Side-chain substitutions in a minibinder against a DUF3768 protein

The target is a DUF3768 domain-containing protein from Pseudomonadota.

Target sequence: MTAKDDARPQDSAANPVTVLNDAFRRNPSRGAMVATAGVIGLGTGALPAIIEMVRTFDAFTPDNDPYGEHDFGVFEWQGHRLFWKIDCFDKAMVFGSPDPGDPDVTTRVLTIMLAEEW

Starting binder sequence: GITVTPYDAVIGREERLAALAALIKALKELKKELKKEGKLSKKIKRKIEYLIRNQKSRYNKIDKNIKLYRIDVN

A model of the two together, with the target as the first chain:
């Protein structure tokens, strides 16, 4: 029996967009975390729990995350179905970022919303 | 604590709506042409549909003037 690595051959480079999105979701520092009026209407006392669920979200699948960028997720809180989404804008906030892997040209906004608001 | 303040994200509203609508249309046409040519693999379809969903989400936020609030954790 030949010696075998426990890991199979894999892509060796982490996607920088994924790294930046994960860092931003966990601690938004060069952009904004925002919520819809519907989410605020759940009560401002609900926000600490909702924010923590967003920070710790890890339920990415090929169907909801086909680029592996970790920019969208769905979760439930007390029977409410919620979305979170990171959008990468240019610094002027007019168009999409020219390079989401470069924080010097990107402004990130994370939006939390109720599923029924779409 | 948590601070919640109104957030005004709508700069260049008409220009952004027009650009998003054009992009959504182009992506739908690309999907249709690839399917017609037998080149719409499952992986490519997922990626195009994801891009369409993202642009629709951005479009709807602007078009419906959805009120947003900035959340700051201190």
């Amino acid at each position: 029996m030949t010696a075998k690595d426990d890991a199979r051959p894999q892509d060796s480079a982490a996607n920088p967009v994924t790294v930046l999105n994960d860092a931003f979701r966990r601690n938004p520092s060069r952009g904004a975390m925002v919520a819809t009026a519907g989410v605020i209407g759940l009560g401002t006392g609900a926000l600490p729990a909702i924010i923590e669920m967003v920070r710790t979200f890890d339920a990415f699948t090929p169907d909801n995350d086909p680029y592996g960028e970790h920019d969208f997720g769905v979760f439930e809180w007390q029977g409410h179905r919620l979305f979170w989404k990171i959008d990468c804008f240019d610094k002027a906030m007019v168009f999409g970022s020219p390079d989401p892997g470069d924080p010097d040209v990107t402004t990130r906004v994370l939006t939390i919303m109720l599923a029924e608001e779409w | 604590g948590i601070t919640v303040t109104p957030y005004d994200a709508v700069i260049g509203r008409e220009e952004r709506l027009a650009a998003l609508a054009a992009l959504i249309k182009a992506l739908k046409e690309l999907k249709k042409e690839l399917k017609k040519e037998g080149k719409l693999s499952k992986k490519i379809k997922r990626k195009i549909e994801y891009l369409i969903r993202n642009q629709k989400s951005r479009y709807n936020k602007i078009d419906k003037n959805i009120k947003l609030y900035r959340i700051d954790v201190n």

All structures and binding outcomes here are in silico predictions, not measurements.

The first variant, I2T, is predicted to be neutral. Ile2, on the binder's first strand, rests against the target's Leu47 and Pro48, whereas the smaller threonine reaches only Leu47. The proline contact therefore seems to contribute little. The starting design remains the template, meaning the best design so far, which is replaced only when a variant improves on it.

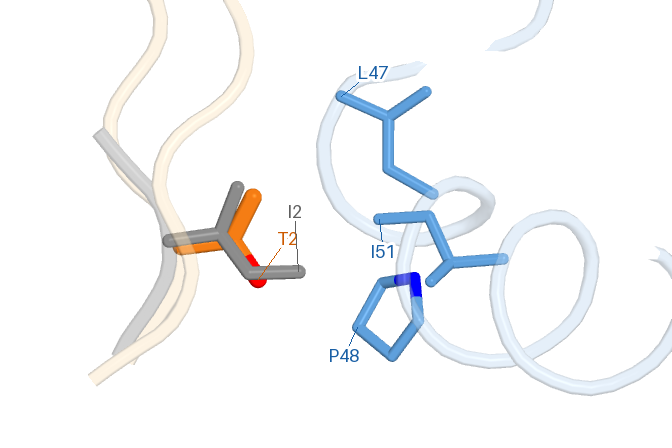
I2T, with the old side chain in gray, the new one in orange, and target residues Leu47, Pro48 and Ile51 in blue. In every panel, a dashed line is a polar contact in that particular model; the text counts only contacts that most of the models share.

Combining R16W, L68I, Y69L and V73D is predicted to be deleterious. In the template's second strand, Leu68 lies on target Val34 and Thr36, Tyr69 covers target Ala37 and Ile40, and Val73 grazes target Ile51 and Arg55. Binder Arg16, in the first helix, meets target Val94. The variant cannot be placed reliably, so disturbed packing along the strand is only a possible explanation.

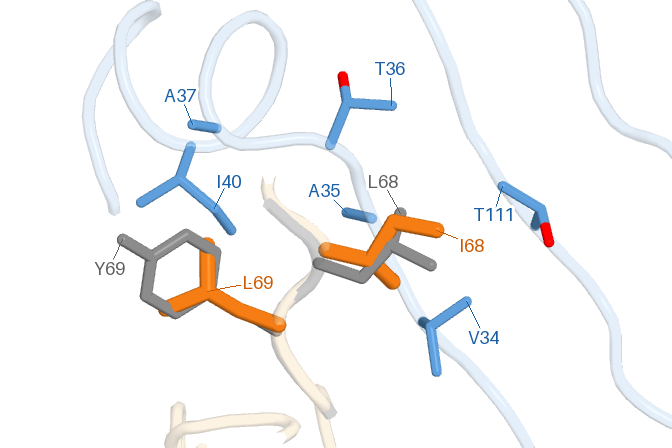
Y69L and L68I beside target Val34, Ala35, Thr36, Ala37 and Ile40.

The pair S57H and K61M, in the binder's second helix, is predicted to be advantageous. Histidine keeps the serine's contact with target Trp118 and also reaches Met113. Methionine gives up the lysine's salt bridge to target Asp87 and hydrogen bond to Thr111, and only brushes Thr36 and Thr111. Better coverage of a nonpolar patch may outweigh those polar losses, although neither substitution can be credited alone. Both enter the template.

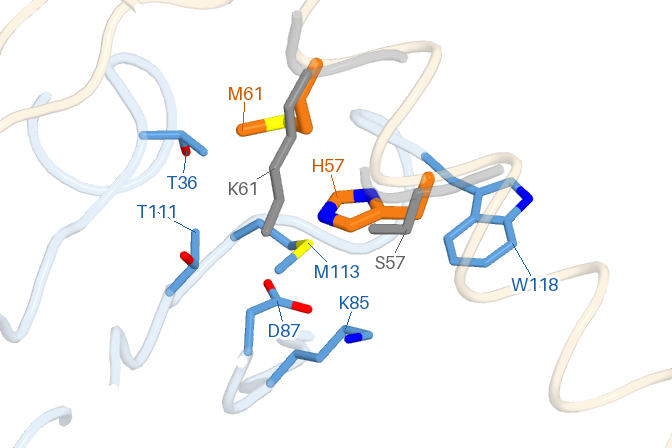
K61M and S57H among target Thr36, Asp87, Thr111, Met113 and Trp118.

A19V is predicted to be tolerated, with no appreciable gain. Ala19, in the binder's first helix, has no lasting partner, while valine extends to target Phe95. This added hydrophobic contact is apparently too little to matter here, and the template keeps alanine.

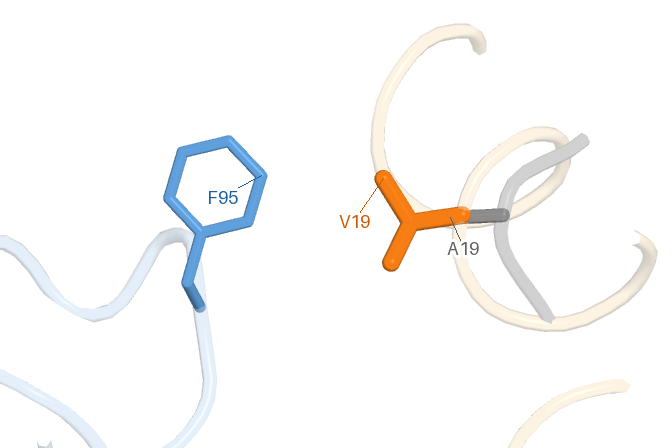
A19V next to target Phe95.

Together, Y7I, R16M, L68Y and I71E are predicted to be severely damaging. Binder Ile71 pairs its backbone with target Met33 and sets its side chain against Met33 and Ala35, a nonpolar site where burying a carboxylate should be costly. Also at stake are the packing of binder Tyr7 and Leu68 around target Val34, and a hydrogen bond from binder Arg16 to the backbone of target Val94. No dependable bound structure emerges to separate these effects.

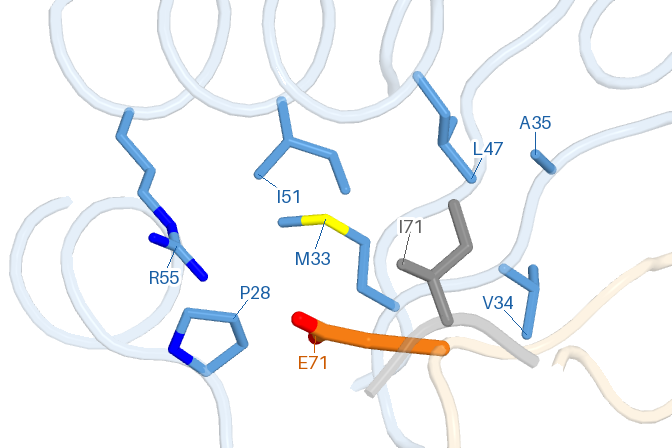
I71E with target Met33, Val34, Ala35, Leu47 and Ile51.

A variant carrying L30F, K43H, R58Q and K67Y is predicted to be deleterious. Binder positions 30 and 43 make no stable contact before or after, and position 67 keeps its backbone hydrogen bond to target Ala37. Arg58, in the binder's second helix, has a salt bridge to target Asp87 that the uncharged glutamine cannot make, and the new side chain lies against target Phe89 instead. The binder shifts, and its Tyr50 leaves target Pro66 and Tyr67. The lost charge pair is a plausible cause.

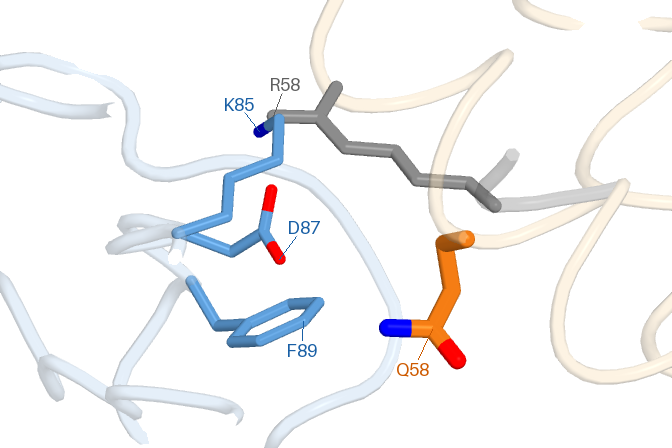
R58Q near target Lys85, Asp87 and Phe89.

The set I44L, K47E, N60L and K64L, all in the second helix, is predicted to be damaging. Binder Lys47 lies along target Pro66 and Tyr67, but glutamate only skims Tyr67, and binder Leu51 and Asn54 lose packing too. A shorter, acidic side chain may suit this target loop poorly, since the loop already carries Glu69 and Asp71. Binder Leu60 gains packing with target Trp118 without rescuing the variant, while positions 44 and 64 stay unengaged.

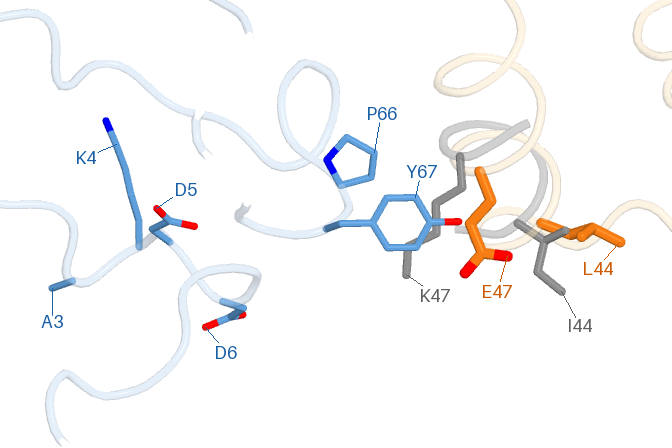
K47E and I44L with target Pro66, Tyr67 and the stretch from Ala3 to Asp6.

R46S with M61N is predicted to be strongly deleterious. Serine cannot reproduce the salt bridge from binder Arg46 to target Asp63, and asparagine puts a short polar group where binder Met61 lightly meets target Thr36 and Thr111. Either change to the second helix could be responsible, and the variant's position on the target is too uncertain to show new contacts.

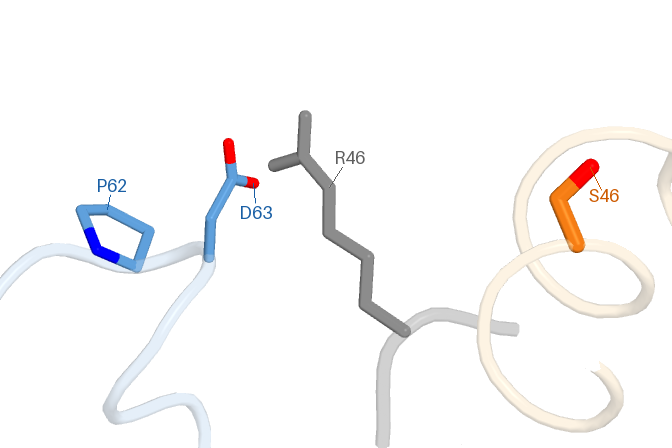
R46S beside target Pro62 and Asp63, with the variant superimposed on the template's pose.

On its own, R70N is predicted to be damaging. Both residues at this second-strand position hydrogen-bond to the backbone of target Gly31, but only arginine also lies against Ala32. A few contacts appear elsewhere, while binder Tyr7 loses target Ala32, binder Tyr50 loses target Tyr67, and binder His57 loses target Met113. The arginine's long aliphatic stem seems to offer something that the hydrogen bond alone does not.

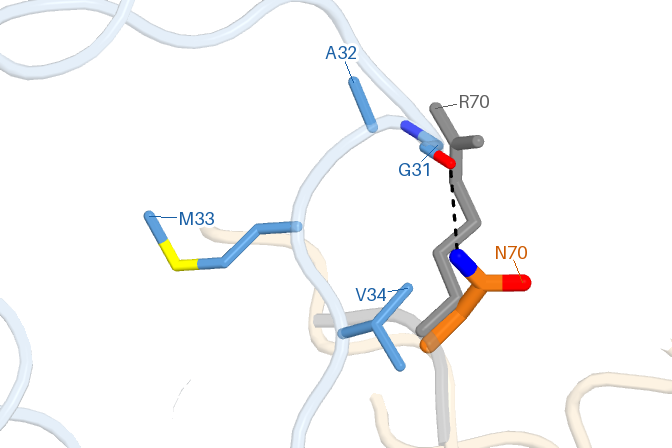
R70N alongside target Gly31, Ala32, Met33 and Val34.

N54M is predicted to be beneficial. Asn54, midway along the binder's second helix, touches only target Lys85. Methionine retains that contact and adds the rings of target Phe72 and Trp118. A flexible, nonpolar side chain probably fills the space between these rings and the lysine's stem better than a short amide does. Met54 joins His57 and Met61 in the template.

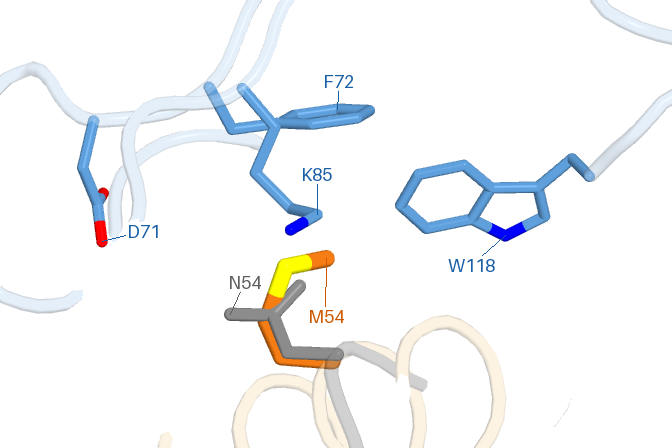
N54M among target Asp71, Phe72, Lys85 and Trp118.

Introducing Y7V, R46M, M54F and M61L is predicted to be highly damaging. The binder moves, and its Phe54 lies against target Asp87, Cys88, Phe89, Phe95 and Gly96, away from the methionine's site. Perhaps a rigid ring cannot fit where the flexible chain does, but there are other losses: binder Met46 has no salt bridge to target Asp63, and binder Val7 scarcely reaches target Val34. New contacts, including binder Leu61 on target Trp118, do not compensate.

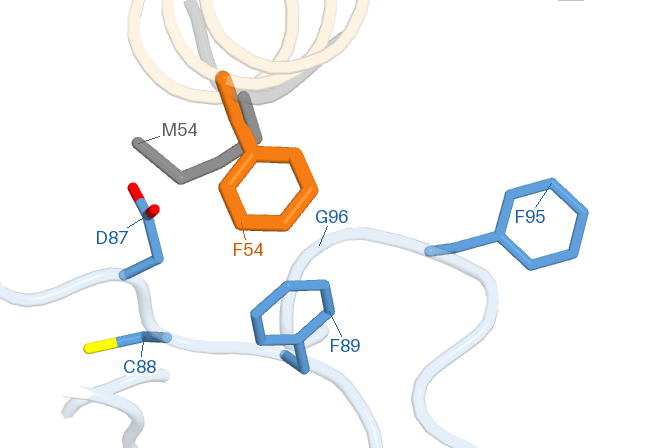
M54F with target Asp87, Cys88, Phe89, Phe95 and Gly96, the template binder being superimposed on the variant's pose.

L51I together with L68F is predicted to be deleterious. Isoleucine preserves the contact with target Tyr67, and phenylalanine preserves those with target Val34 and Thr36 while adding Thr111. Binder Tyr50 does lose target Phe72, but the contacts offer no clear explanation for the outcome.

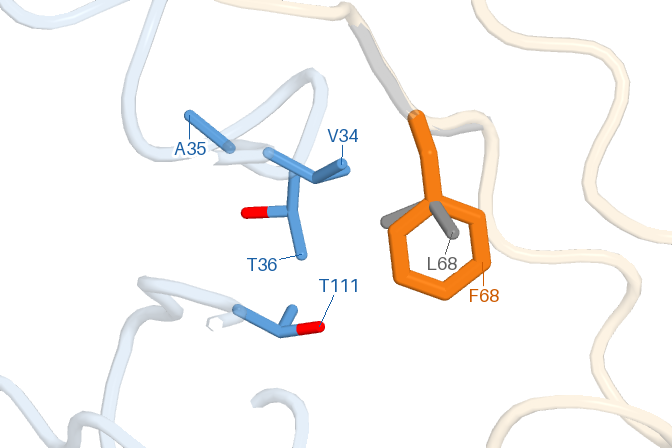
L68F against target Val34, Ala35, Thr36 and Thr111.

The single substitution K47Y is predicted to be strongly deleterious. The lysine spans target Pro66 and Tyr67, whereas tyrosine touches only Tyr67. Its neighbors suffer as well: binder Arg46 loses target Pro62, and binder Tyr50 loses target Tyr67 and Phe72. In this template, the ring seems to unsettle the fit of helix against loop while gaining nothing in return.

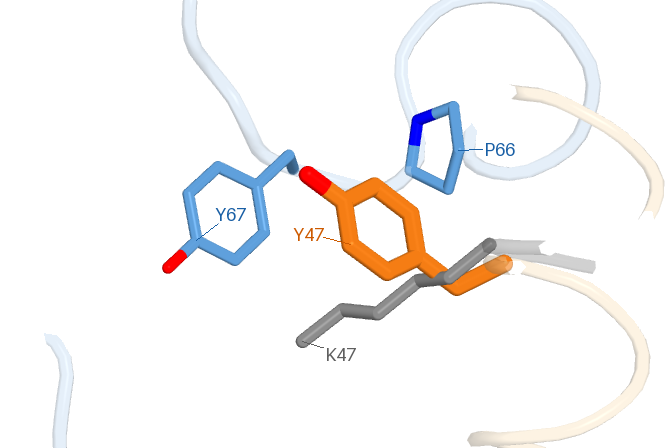
K47Y beside target Pro66 and Tyr67.

The combination of L51M, H57F, R70I and V73L is predicted to be severely damaging. Binder His57 contacts target Lys85, Met113 and Trp118, of which phenylalanine keeps only Trp118 while picking up Phe83. Binder Ile70 lacks the arginine's hydrogen bond to target Gly31 and its packing with Ala32. Binder Met51 still meets target Tyr67, and binder Leu73 settles against target Ile51, so positions 57 and 70 are the likelier sources of trouble.

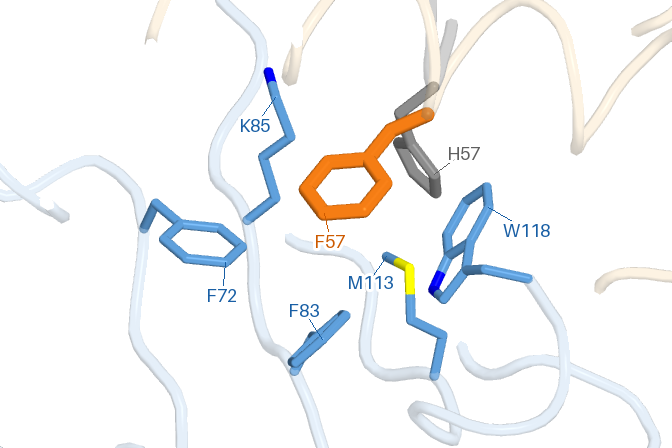
H57F among target Phe72, Phe83, Lys85, Met113 and Trp118.

Pairing R46K with H57D is predicted to be deleterious. Lysine forms a salt bridge to target Glu69 in place of the arginine's bridge to Asp63, while aspartate forms one to target Lys85 but loses Met113. The binder repositions, and its Lys47 comes away from target Pro66 and Tyr67. The new charge pairs apparently fail to repay the packing they displace.

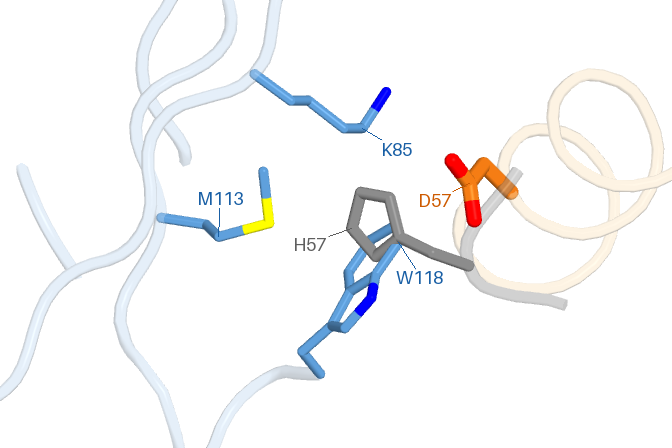
H57D near target Lys85, Met113 and Trp118.

With I71R as its partner, R46K is predicted to be highly damaging. No trustworthy arrangement of the complex is found. The bridge to target Asp63 is at risk, but the larger chemical change is at binder position 71, where a long cation replaces the isoleucine lying on target Met33 and Ala35. Charges of both signs have now accompanied large setbacks there, which suggests a need for a nonpolar residue, although neither is tested alone.

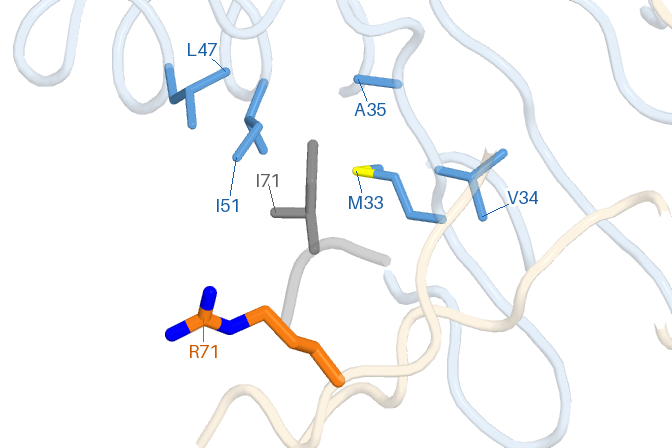
I71R with target Met33, Ala35, Leu47 and Ile51, the variant being superimposed on the template's pose.

L23Q is predicted to be neutral. Neither leucine nor glutamine at this first-helix position holds a contact with the target, which probably explains why the change in polarity matters so little. The template retains Leu23.

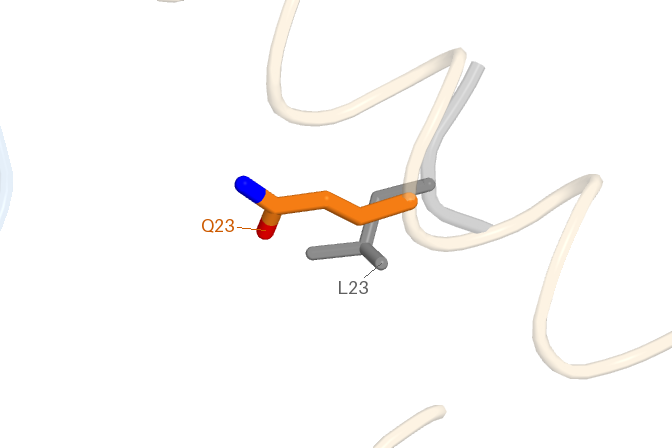
L23Q on the binder, with no target residue near enough to be drawn.

Made together, V10P, A19V, K47Y and I62V are predicted to be strongly advantageous. Binder positions 10 and 19 previously had no stable partners; now the loop proline meets target Met93, and the helical valine meets target Val94 and Phe95. Binder Tyr47 gives up the lysine's contact with target Pro66, but lies against Tyr67, hydrogen-bonds to it through its own backbone, and also hydrogen-bonds to target Glu69. Position 62 remains out of contact. Binder Met61 gains target Glu117 and Trp118, and binder Ile66 also reaches Glu117, while the links from binder Arg46 to target Asp63 and from binder Tyr50 to target Asp71 disappear.

Alone, A19V is predicted to be neutral and K47Y strongly deleterious, so context matters. The stiffer proline or the smaller residue at 62 may let the binder settle in a way that accommodates the tyrosine, but no variant isolates either. All four substitutions are carried forward.

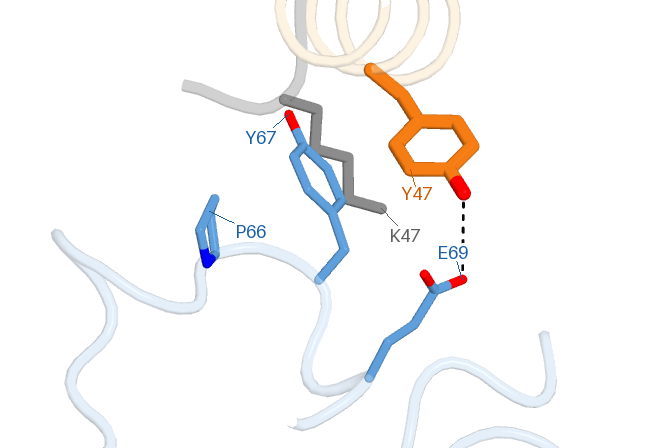
K47Y with target Pro66, Tyr67 and Glu69.

This last variant is the best overall. It differs from the start by V10P, A19V, K47Y, N54M, S57H, K61M and I62V, and is predicted to bind far better, with a confidently modelled interface.

Final binder sequence: GITVTPYDAPIGREERLAVLAALIKALKELKKELKKEGKLSKKIKRYIEYLIRMQKHRYNMVDKNIKLYRIDVN

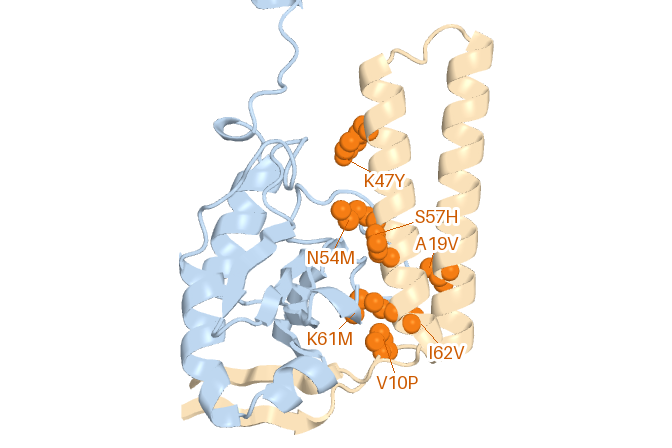
The final complex, with the target in pale blue, the binder in pale orange, and side chains that differ from the start as orange spheres.

Against this target, the predictions favor a binder whose residues 67, 69 and 71 pair through their backbones with target Ala37, Ala35 and Met33. Binder Leu68, Tyr69 and Ile71 supply the hydrophobic packing around this pairing. Arginine is preferred to asparagine at binder position 70, although it is not among the final design's steady contacts.

Along the second helix, the predictions favor flexible nonpolar side chains around target Trp118. The clearest case is methionine at binder position 54, with His57 and Met61 supported as a pair. A positive residue at 58 complements target Asp87, and binder Tyr50 covers target Pro66 and Tyr67. Tyrosine at 47 is favored only in the company of binder Pro10, Val19 and Val62, the first two of which add compact nonpolar contacts with the target loop from Met93 to Phe95.

The predictions argue against charge at binder position 71, acidic residues at 47 or 57, aromatic rings at 54 or 68, and removal of Arg58, though each warning rests on variants with several substitutions. The same caution applies to replacing binder Arg46, whose salt bridge the final design does without. Above all, they disfavor new contacts that come at the cost of the second helix's fit against the target's Pro66 and Tyr67 loop.